The surface this binder covers is built mostly from helices. Hydrophobic side chains lie along it, bordered by acidic and polar ones. It belongs to a DUF1617 family protein from Paenibacillus, and the design that sits on it is a helical minibinder of 88 residues.

Target sequence: MKIYNHQLEKLIVFLHSLELERKDSRMRTRFKNLLIDKLQTVMDETVEINKQYIAHDENNQPIKENGDYLIKDNVKRVADINELMNEAYEVPQDINNREMLLSIKDSVLNHSPATFKGDEADTYDMVCELVEQIEYE

Starting binder: VSARVAKALEKFAEADDPDLVEELYEAMRELKKKGKSTIKNLAKGLRKILRKNGYDLPSEEESDDEDDNFQIVITVLRKAFRHRMGNN

Co-folded model of the target and the binder:
Amino acid sequence: MKIYNHQLEKLIVFLHSLELERKDSRMRTRFKNLLIDKLQTVMDETVEINKQYIAHDENNQPIKENGDYLIKDNVKRVADINELMNEAYEVPQDINNREMLLSIKDSVLNHSPATFKGDEADTYDMVCELVEQIEYE
Amino acid sequence: VSARVAKALEKFAEADDPDLVEELYEAMRELKKKGKSTIKNLAKGLRKILRKNGYDLPSEEESDDEDDNFQIVITVLRKAFRHRMGNN
Repeated sequence: MKIYNHQLEKLIVFLHSLELERKDSRMRTRFKNLLIDKLQTVMDETVEINKQYIAHDENNQPIKENGDYLIKDNVKRVADINELMNEAYEVPQDINNREMLLSIKDSVLNHSPATFKGDEADTYDMVCELVEQIEYE
Repeated sequence: VSARVAKALEKFAEADDPDLVEELYEAMRELKKKGKSTIKNLAKGLRKILRKNGYDLPSEEESDDEDDNFQIVITVLRKAFRHRMGNN
């Protein structure tokens, strides 16, 4: 199951919104925690990218302007961040994830609200495309 | 989410306090290094820092509501990403 880094937050929020029973709720919570952990890793990577673009003076000291680091070449910084956000996270469809991923697929397709409007409908379409990658057997 | 938590998070989200955002992010990083990056554990650490900084949140001992914990974590993550994304 391939999830692009820019999809992580909307997926997490959508999963939290589901009204689920018993085991399906536990599986949803397990997946939410896994996705939150990945989102923190992505944030750490954005910090490392931003460090590459901090301007330094002749003594190799970071330059601050109004309490914030001065950024050199902001266009390239933004491009590197966008590249990161278009990278994918692979959740392996192995024996260890089988119970969780099958529960998530069923919950999204069969235990979601009957109707969606506006941005919620677009989010649901995205989440459906993600869970339809889940193919065991 | 409780009305108390929602109001506090709205004030936090509207505030311009980059030092607090950095403190909250570093707390999340430390919890992840310890293998404690569940929503519950993250929310516990974030509640302490937010309360110390004047935000009206119940302590974990007063309330450990799952939806409140989620909203705390996701609100801090959104603000930390916005702070790091900067000028696009």

The binder's second helix lies beside target residues D37, Q40 and D44, while its fourth runs from target V13 and H16 across to M43 and V47. Every structure and binding outcome here is predicted, and none is measured. Each candidate adds mutations to the best design so far, which we call the reference.

## Candidate 1: Y25V+F70N

Y25V+F70N is predicted to make the binder far less potent at binding than the starting design. In helix 2, Y25 touches target M43 and V47 and hydrogen bonds to D44, whereas valine reaches only M43. In helix 4, F70 covers target I12, V13 and H16. Asparagine keeps H16 and bonds to target K32, but leaves the two hydrophobic residues. Lost nonpolar contact at either site could explain the drop.

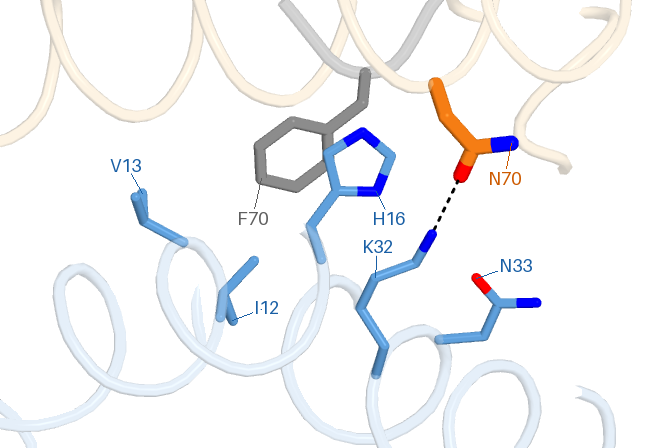
F70N, with the old side chain in gray, the new one in orange, and target I12, V13, H16, K32 and N33 in blue. These views use one predicted model apiece and draw its polar contacts as dashes; the discussion ignores those that don't recur across predictions.

## Candidate 2: R29D+K32V

If R29D+K32V is made, the binder is expected to bind far worse. In the reference, these helix 2 residues form salt bridges, R29 with target D44 and K32 with target D37. The mutant has no reliable placement on the target, but chemistry suggests a cause: valine cannot pair with an acid, and aspartate would put one negative charge beside another.

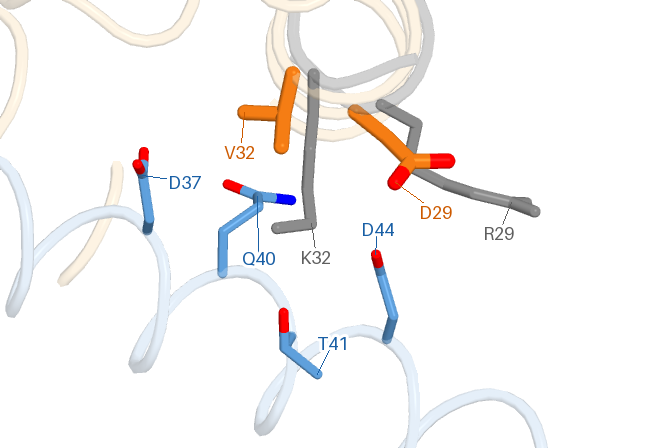
R29D+K32V beside target D37, Q40, T41 and D44.

## Candidate 3: F70V+L77K

Predicted binding under F70V+L77K is severely impaired. Both sites are in helix 4, where F70 covers the patch around target V13 and L77 sits loosely near target I36, L39, Q40 and M43. The new complex is too uncertain to read contacts from. Valine may be too short for its patch, and lysine may bring a charge into largely greasy surroundings.

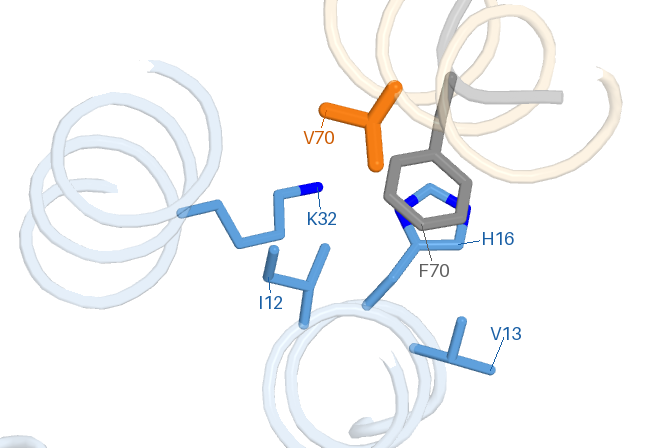
F70V, overlaid on the reference pose, with target I12, V13, H16 and K32.

## Candidate 4: M28S+F81V

M28S+F81V may leave the binder much less potent, according to the prediction. M28 in helix 2 rests against target Q40 and bonds to it through the backbone, while serine only grazes it. F81 in helix 4 spans target L39 and M43, while valine keeps just M43. Binder L77 picks up L39, which apparently does not compensate for the two smaller side chains.

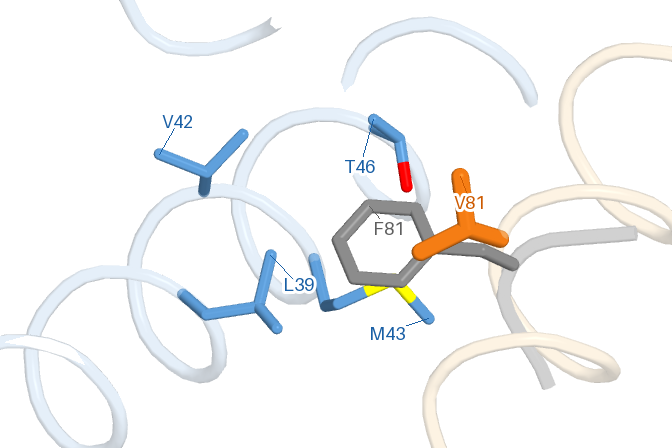
F81V facing target L39, V42, M43 and T46.

## Candidate 5: K32N+S37M

With K32N+S37M, the binder is predicted to bind worse. Asparagine still hydrogen bonds to target D37, but lacks the lysine's salt bridge and its contacts with target Q40 and T41. In the following loop, methionine trades the serine's bond to target D37 for contact with I36 and Q40. Both mutations loosen the hold on the same aspartate, a plausible source of the loss.

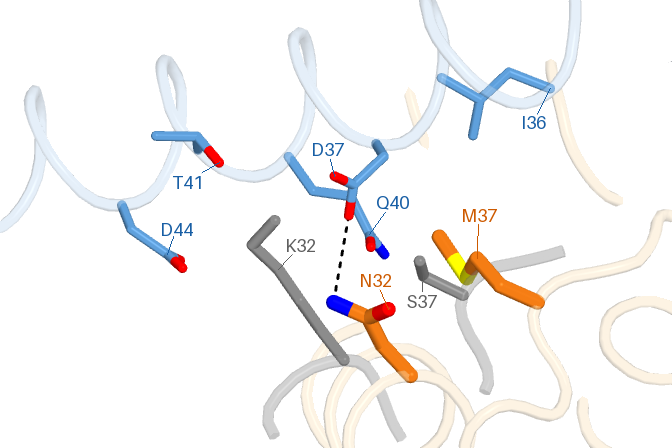
K32N+S37M with target I36, D37, Q40, T41 and D44.

## Candidate 6: L42H+E66Y

Modelled binding under L42H+E66Y is greatly weakened. L42 in helix 3 leans on target Q40, which histidine hardly reaches. In helix 4, tyrosine gives up the glutamate's hydrogen bond to target T29, instead touching target H16 and bonding to target K32. These exchanges do not readily explain so large a loss, though a polar histidine might disturb the binder's own packing.

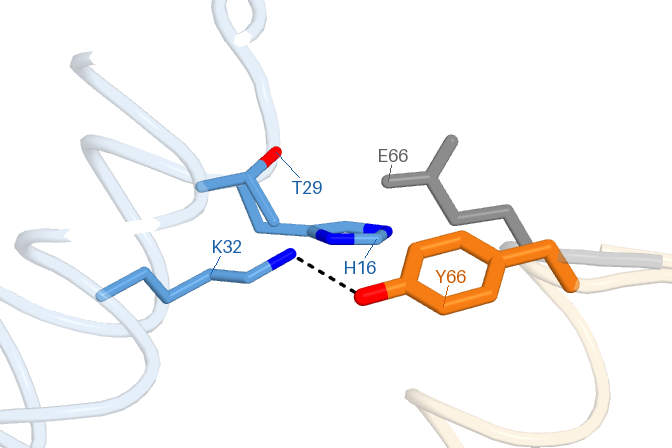
E66Y near target H16, T29 and K32.

## Candidate 7: L77F+R78V

L77F+R78V is expected to render the binder far less potent than the reference. Phenylalanine adds bulk where L77 lightly brushes the area around target L39 and M43. Valine removes the charge that lets R78 form a salt bridge with target E9, and it is also a poorer helix former. With no dependable bound structure, either helix 4 mutation could be responsible.

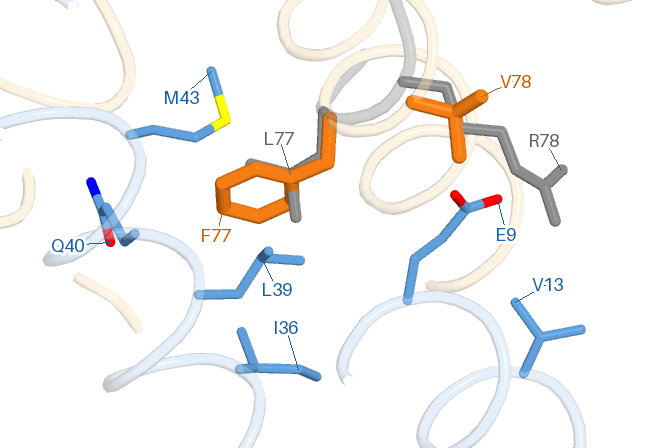
L77F+R78V with target E9, V13, I36, L39, Q40 and M43.

## Candidate 8: I74Y+L77P

If I74Y+L77P is introduced, computed binding becomes much worse, and the binder's position is again uncertain. I74 normally sits against target V13, where tyrosine may be too large. Proline at binder position 77 removes a backbone hydrogen bond donor within helix 4, and could distort the helix that supplies much of the interface.

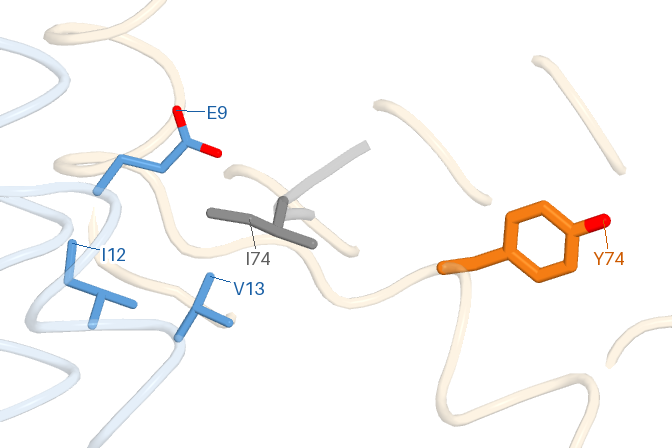
I74Y, overlaid on the reference pose, with target E9, I12 and V13.

## Candidate 9: L42F+R78Q

Binding under L42F+R78Q is predicted to be strongly impaired. Despite its size, phenylalanine makes less contact with target Q40 than leucine does. Glutamine still touches target E9, but a neutral hydrogen bond replaces the salt bridge. Candidate 7 also loses this charge, which hints that it matters, although neither candidate changes R78 alone.

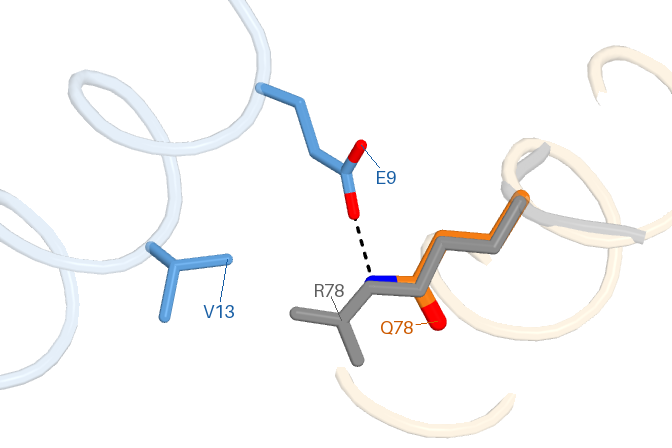
R78Q beside target E9 and V13.

## Candidate 10: G86N+N87G

G86N+N87G may make the binder more potent, by prediction. At the end of helix 4, G86 has no lasting target contact, and asparagine only brushes target R77. Position 87 stays peripheral, with glycine skimming target N50, I71 and R77. Binder N88, however, gains a backbone hydrogen bond to target N50, while binder L42 loses its contact with target Q40. Moving the flexible glycine along by one may help the tail settle. This candidate becomes the reference.

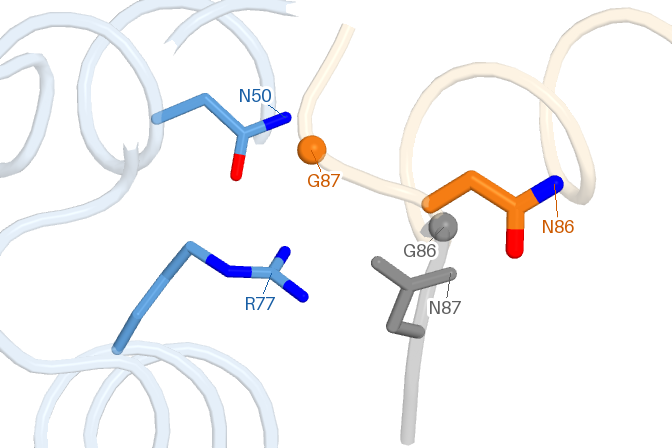
G86N+N87G near target N50 and R77, with the previous binder overlaid on the new pose.

## Candidate 11: K32H+F70S

If K32H+F70S is added, the binder is expected to bind far worse than the new reference. Histidine hydrogen bonds to target D37 and D44, but is mostly neutral and loses the salt bridge. Serine bonds to target K32 while giving up the phenylalanine's cover of target I12, V13 and H16. New hydrogen bonds seem a poor exchange for a charge pair and a buried hydrophobic patch.

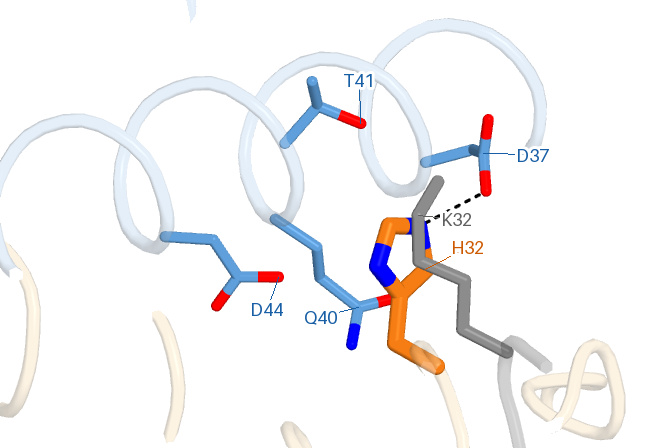
K32H among target D37, Q40, T41 and D44.

## Candidate 12: R82K+R84I

Predicted binding under R82K+R84I is improved. Neither residue at binder position 82 keeps a steady hold on the target. At position 84, late in helix 4, arginine touches target V47, whereas isoleucine nestles against M43, T46 and V47 and retains the backbone bond to N50. A hydrophobic side chain on this largely nonpolar patch is the likelier explanation, though R82K may contribute. Both mutations join the reference.

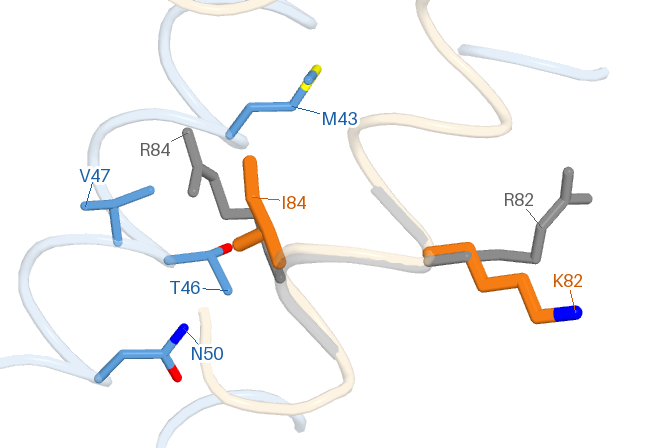
R82K+R84I with target M43, T46, V47 and N50.

## Candidate 13: L77F+I84Y

L77F+I84Y is predicted to leave the binder about equally potent. L77 now contacts target I36 and M43, and phenylalanine adds L39 and Q40. Tyrosine keeps target V47 and the backbone bond to N50, but loses M43 and T46. Binder R29 also loses its salt bridge. Gains and losses may cancel, and the reference stays. That L77F is tolerated here casts more suspicion on R78V in candidate 7.

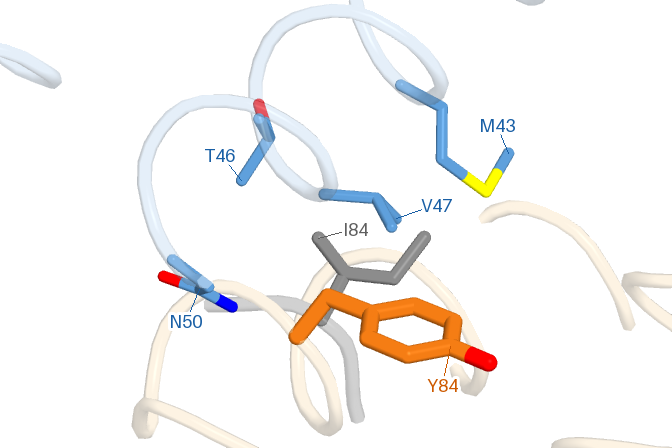
I84Y facing target M43, T46, V47 and N50.

## Candidate 14: Y25F+E66R

With Y25F+E66R, the binder is expected to bind about as well, so the reference is unchanged. Phenylalanine keeps target M43 but loses V47 and the hydrogen bond to D44. Arginine drops the bond to target T29 and only skirts H16 and S25. Neither hydrogen bond appears essential, and position 66 accepts even a charge reversal in this pairing.

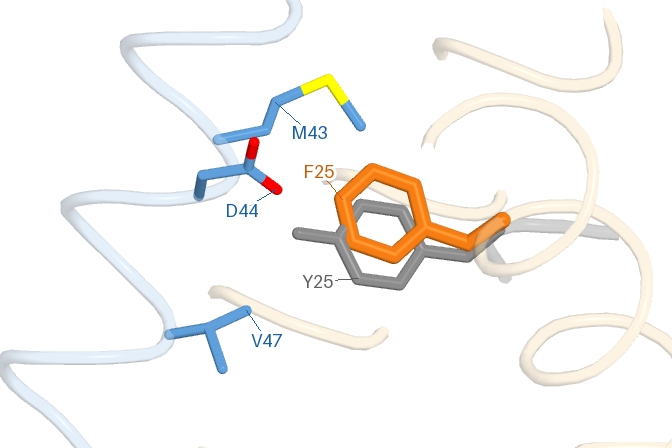
Y25F beside target M43, D44 and V47.

## Candidate 15: R29P+F81L

Computed binding under R29P+F81L is impaired. Proline loses the salt bridge to target D44 and may strain helix 2. Leucine reaches only target M43, where F81 spans target L39, M43 and M85. As in candidate 4, a smaller hydrophobic residue covers less of this surface, but its effect cannot be separated from its partner's.

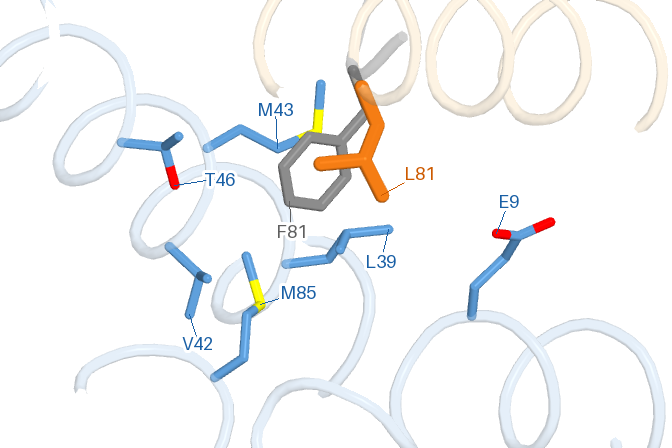
F81L with target residues including L39, M43 and M85.

## Candidate 16: E66T+F70Y

E66T+F70Y may render the binder far less potent, the prediction suggests. Threonine loses the bond to target T29, and tyrosine keeps target I12 and H16 but leaves V13. Since candidate 14 gives up the T29 bond with little net effect, F70Y is the stronger suspect. Even one added hydroxyl may fit this patch poorly.

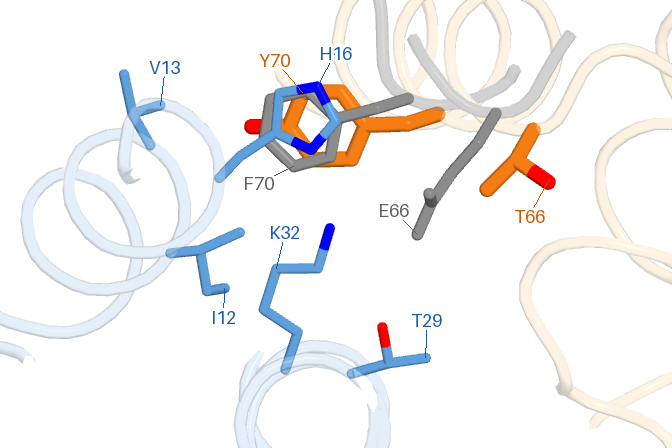
E66T+F70Y with target I12, V13, H16, T29 and K32.

## What the predictions favor

The best design is candidate 12, which carries R82K+R84I+G86N+N87G and is predicted to bind far better than the start, with a confidently modelled interface.

Final binder: VSARVAKALEKFAEADDPDLVEELYEAMRELKKKGKSTIKNLAKGLRKILRKNGYDLPSEEESDDEDDNFQIVITVLRKAFKHIMNGN

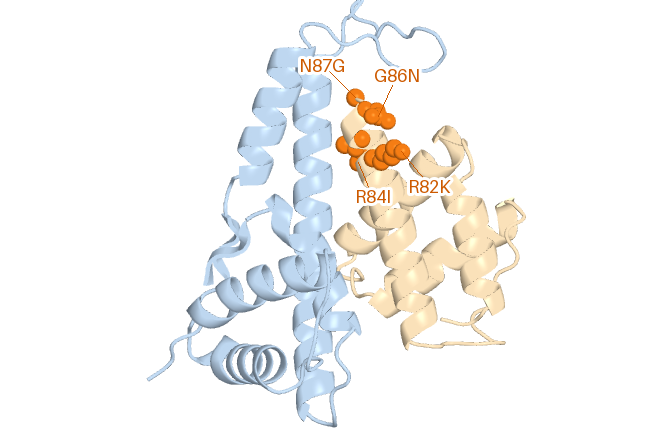
The final complex, with the target in pale blue, the binder in pale orange and the side chains that differ from the start as orange spheres.

Because the mutations come in pairs, preferences at single positions are inferences. Along binder helix 4, the predictions favor a hydrophobic face: phenylalanine at 70 over target I12, V13 and H16, isoleucine at 74, leucine or phenylalanine at 77, phenylalanine at 81 across target L39 and M43, and isoleucine at 84 against target M43, T46 and V47.

Around that face, they favor positive charges at binder positions 29, 32 and 78, paired with target D44, D37 and E9 respectively, and a tail able to approach target N50. Binder position 25 accepts tyrosine or phenylalanine, while 42 is safest left as leucine. The changes to avoid are shrinking the phenylalanines, adding polarity at 70, removing the salt bridges and putting proline into the helices that face the target.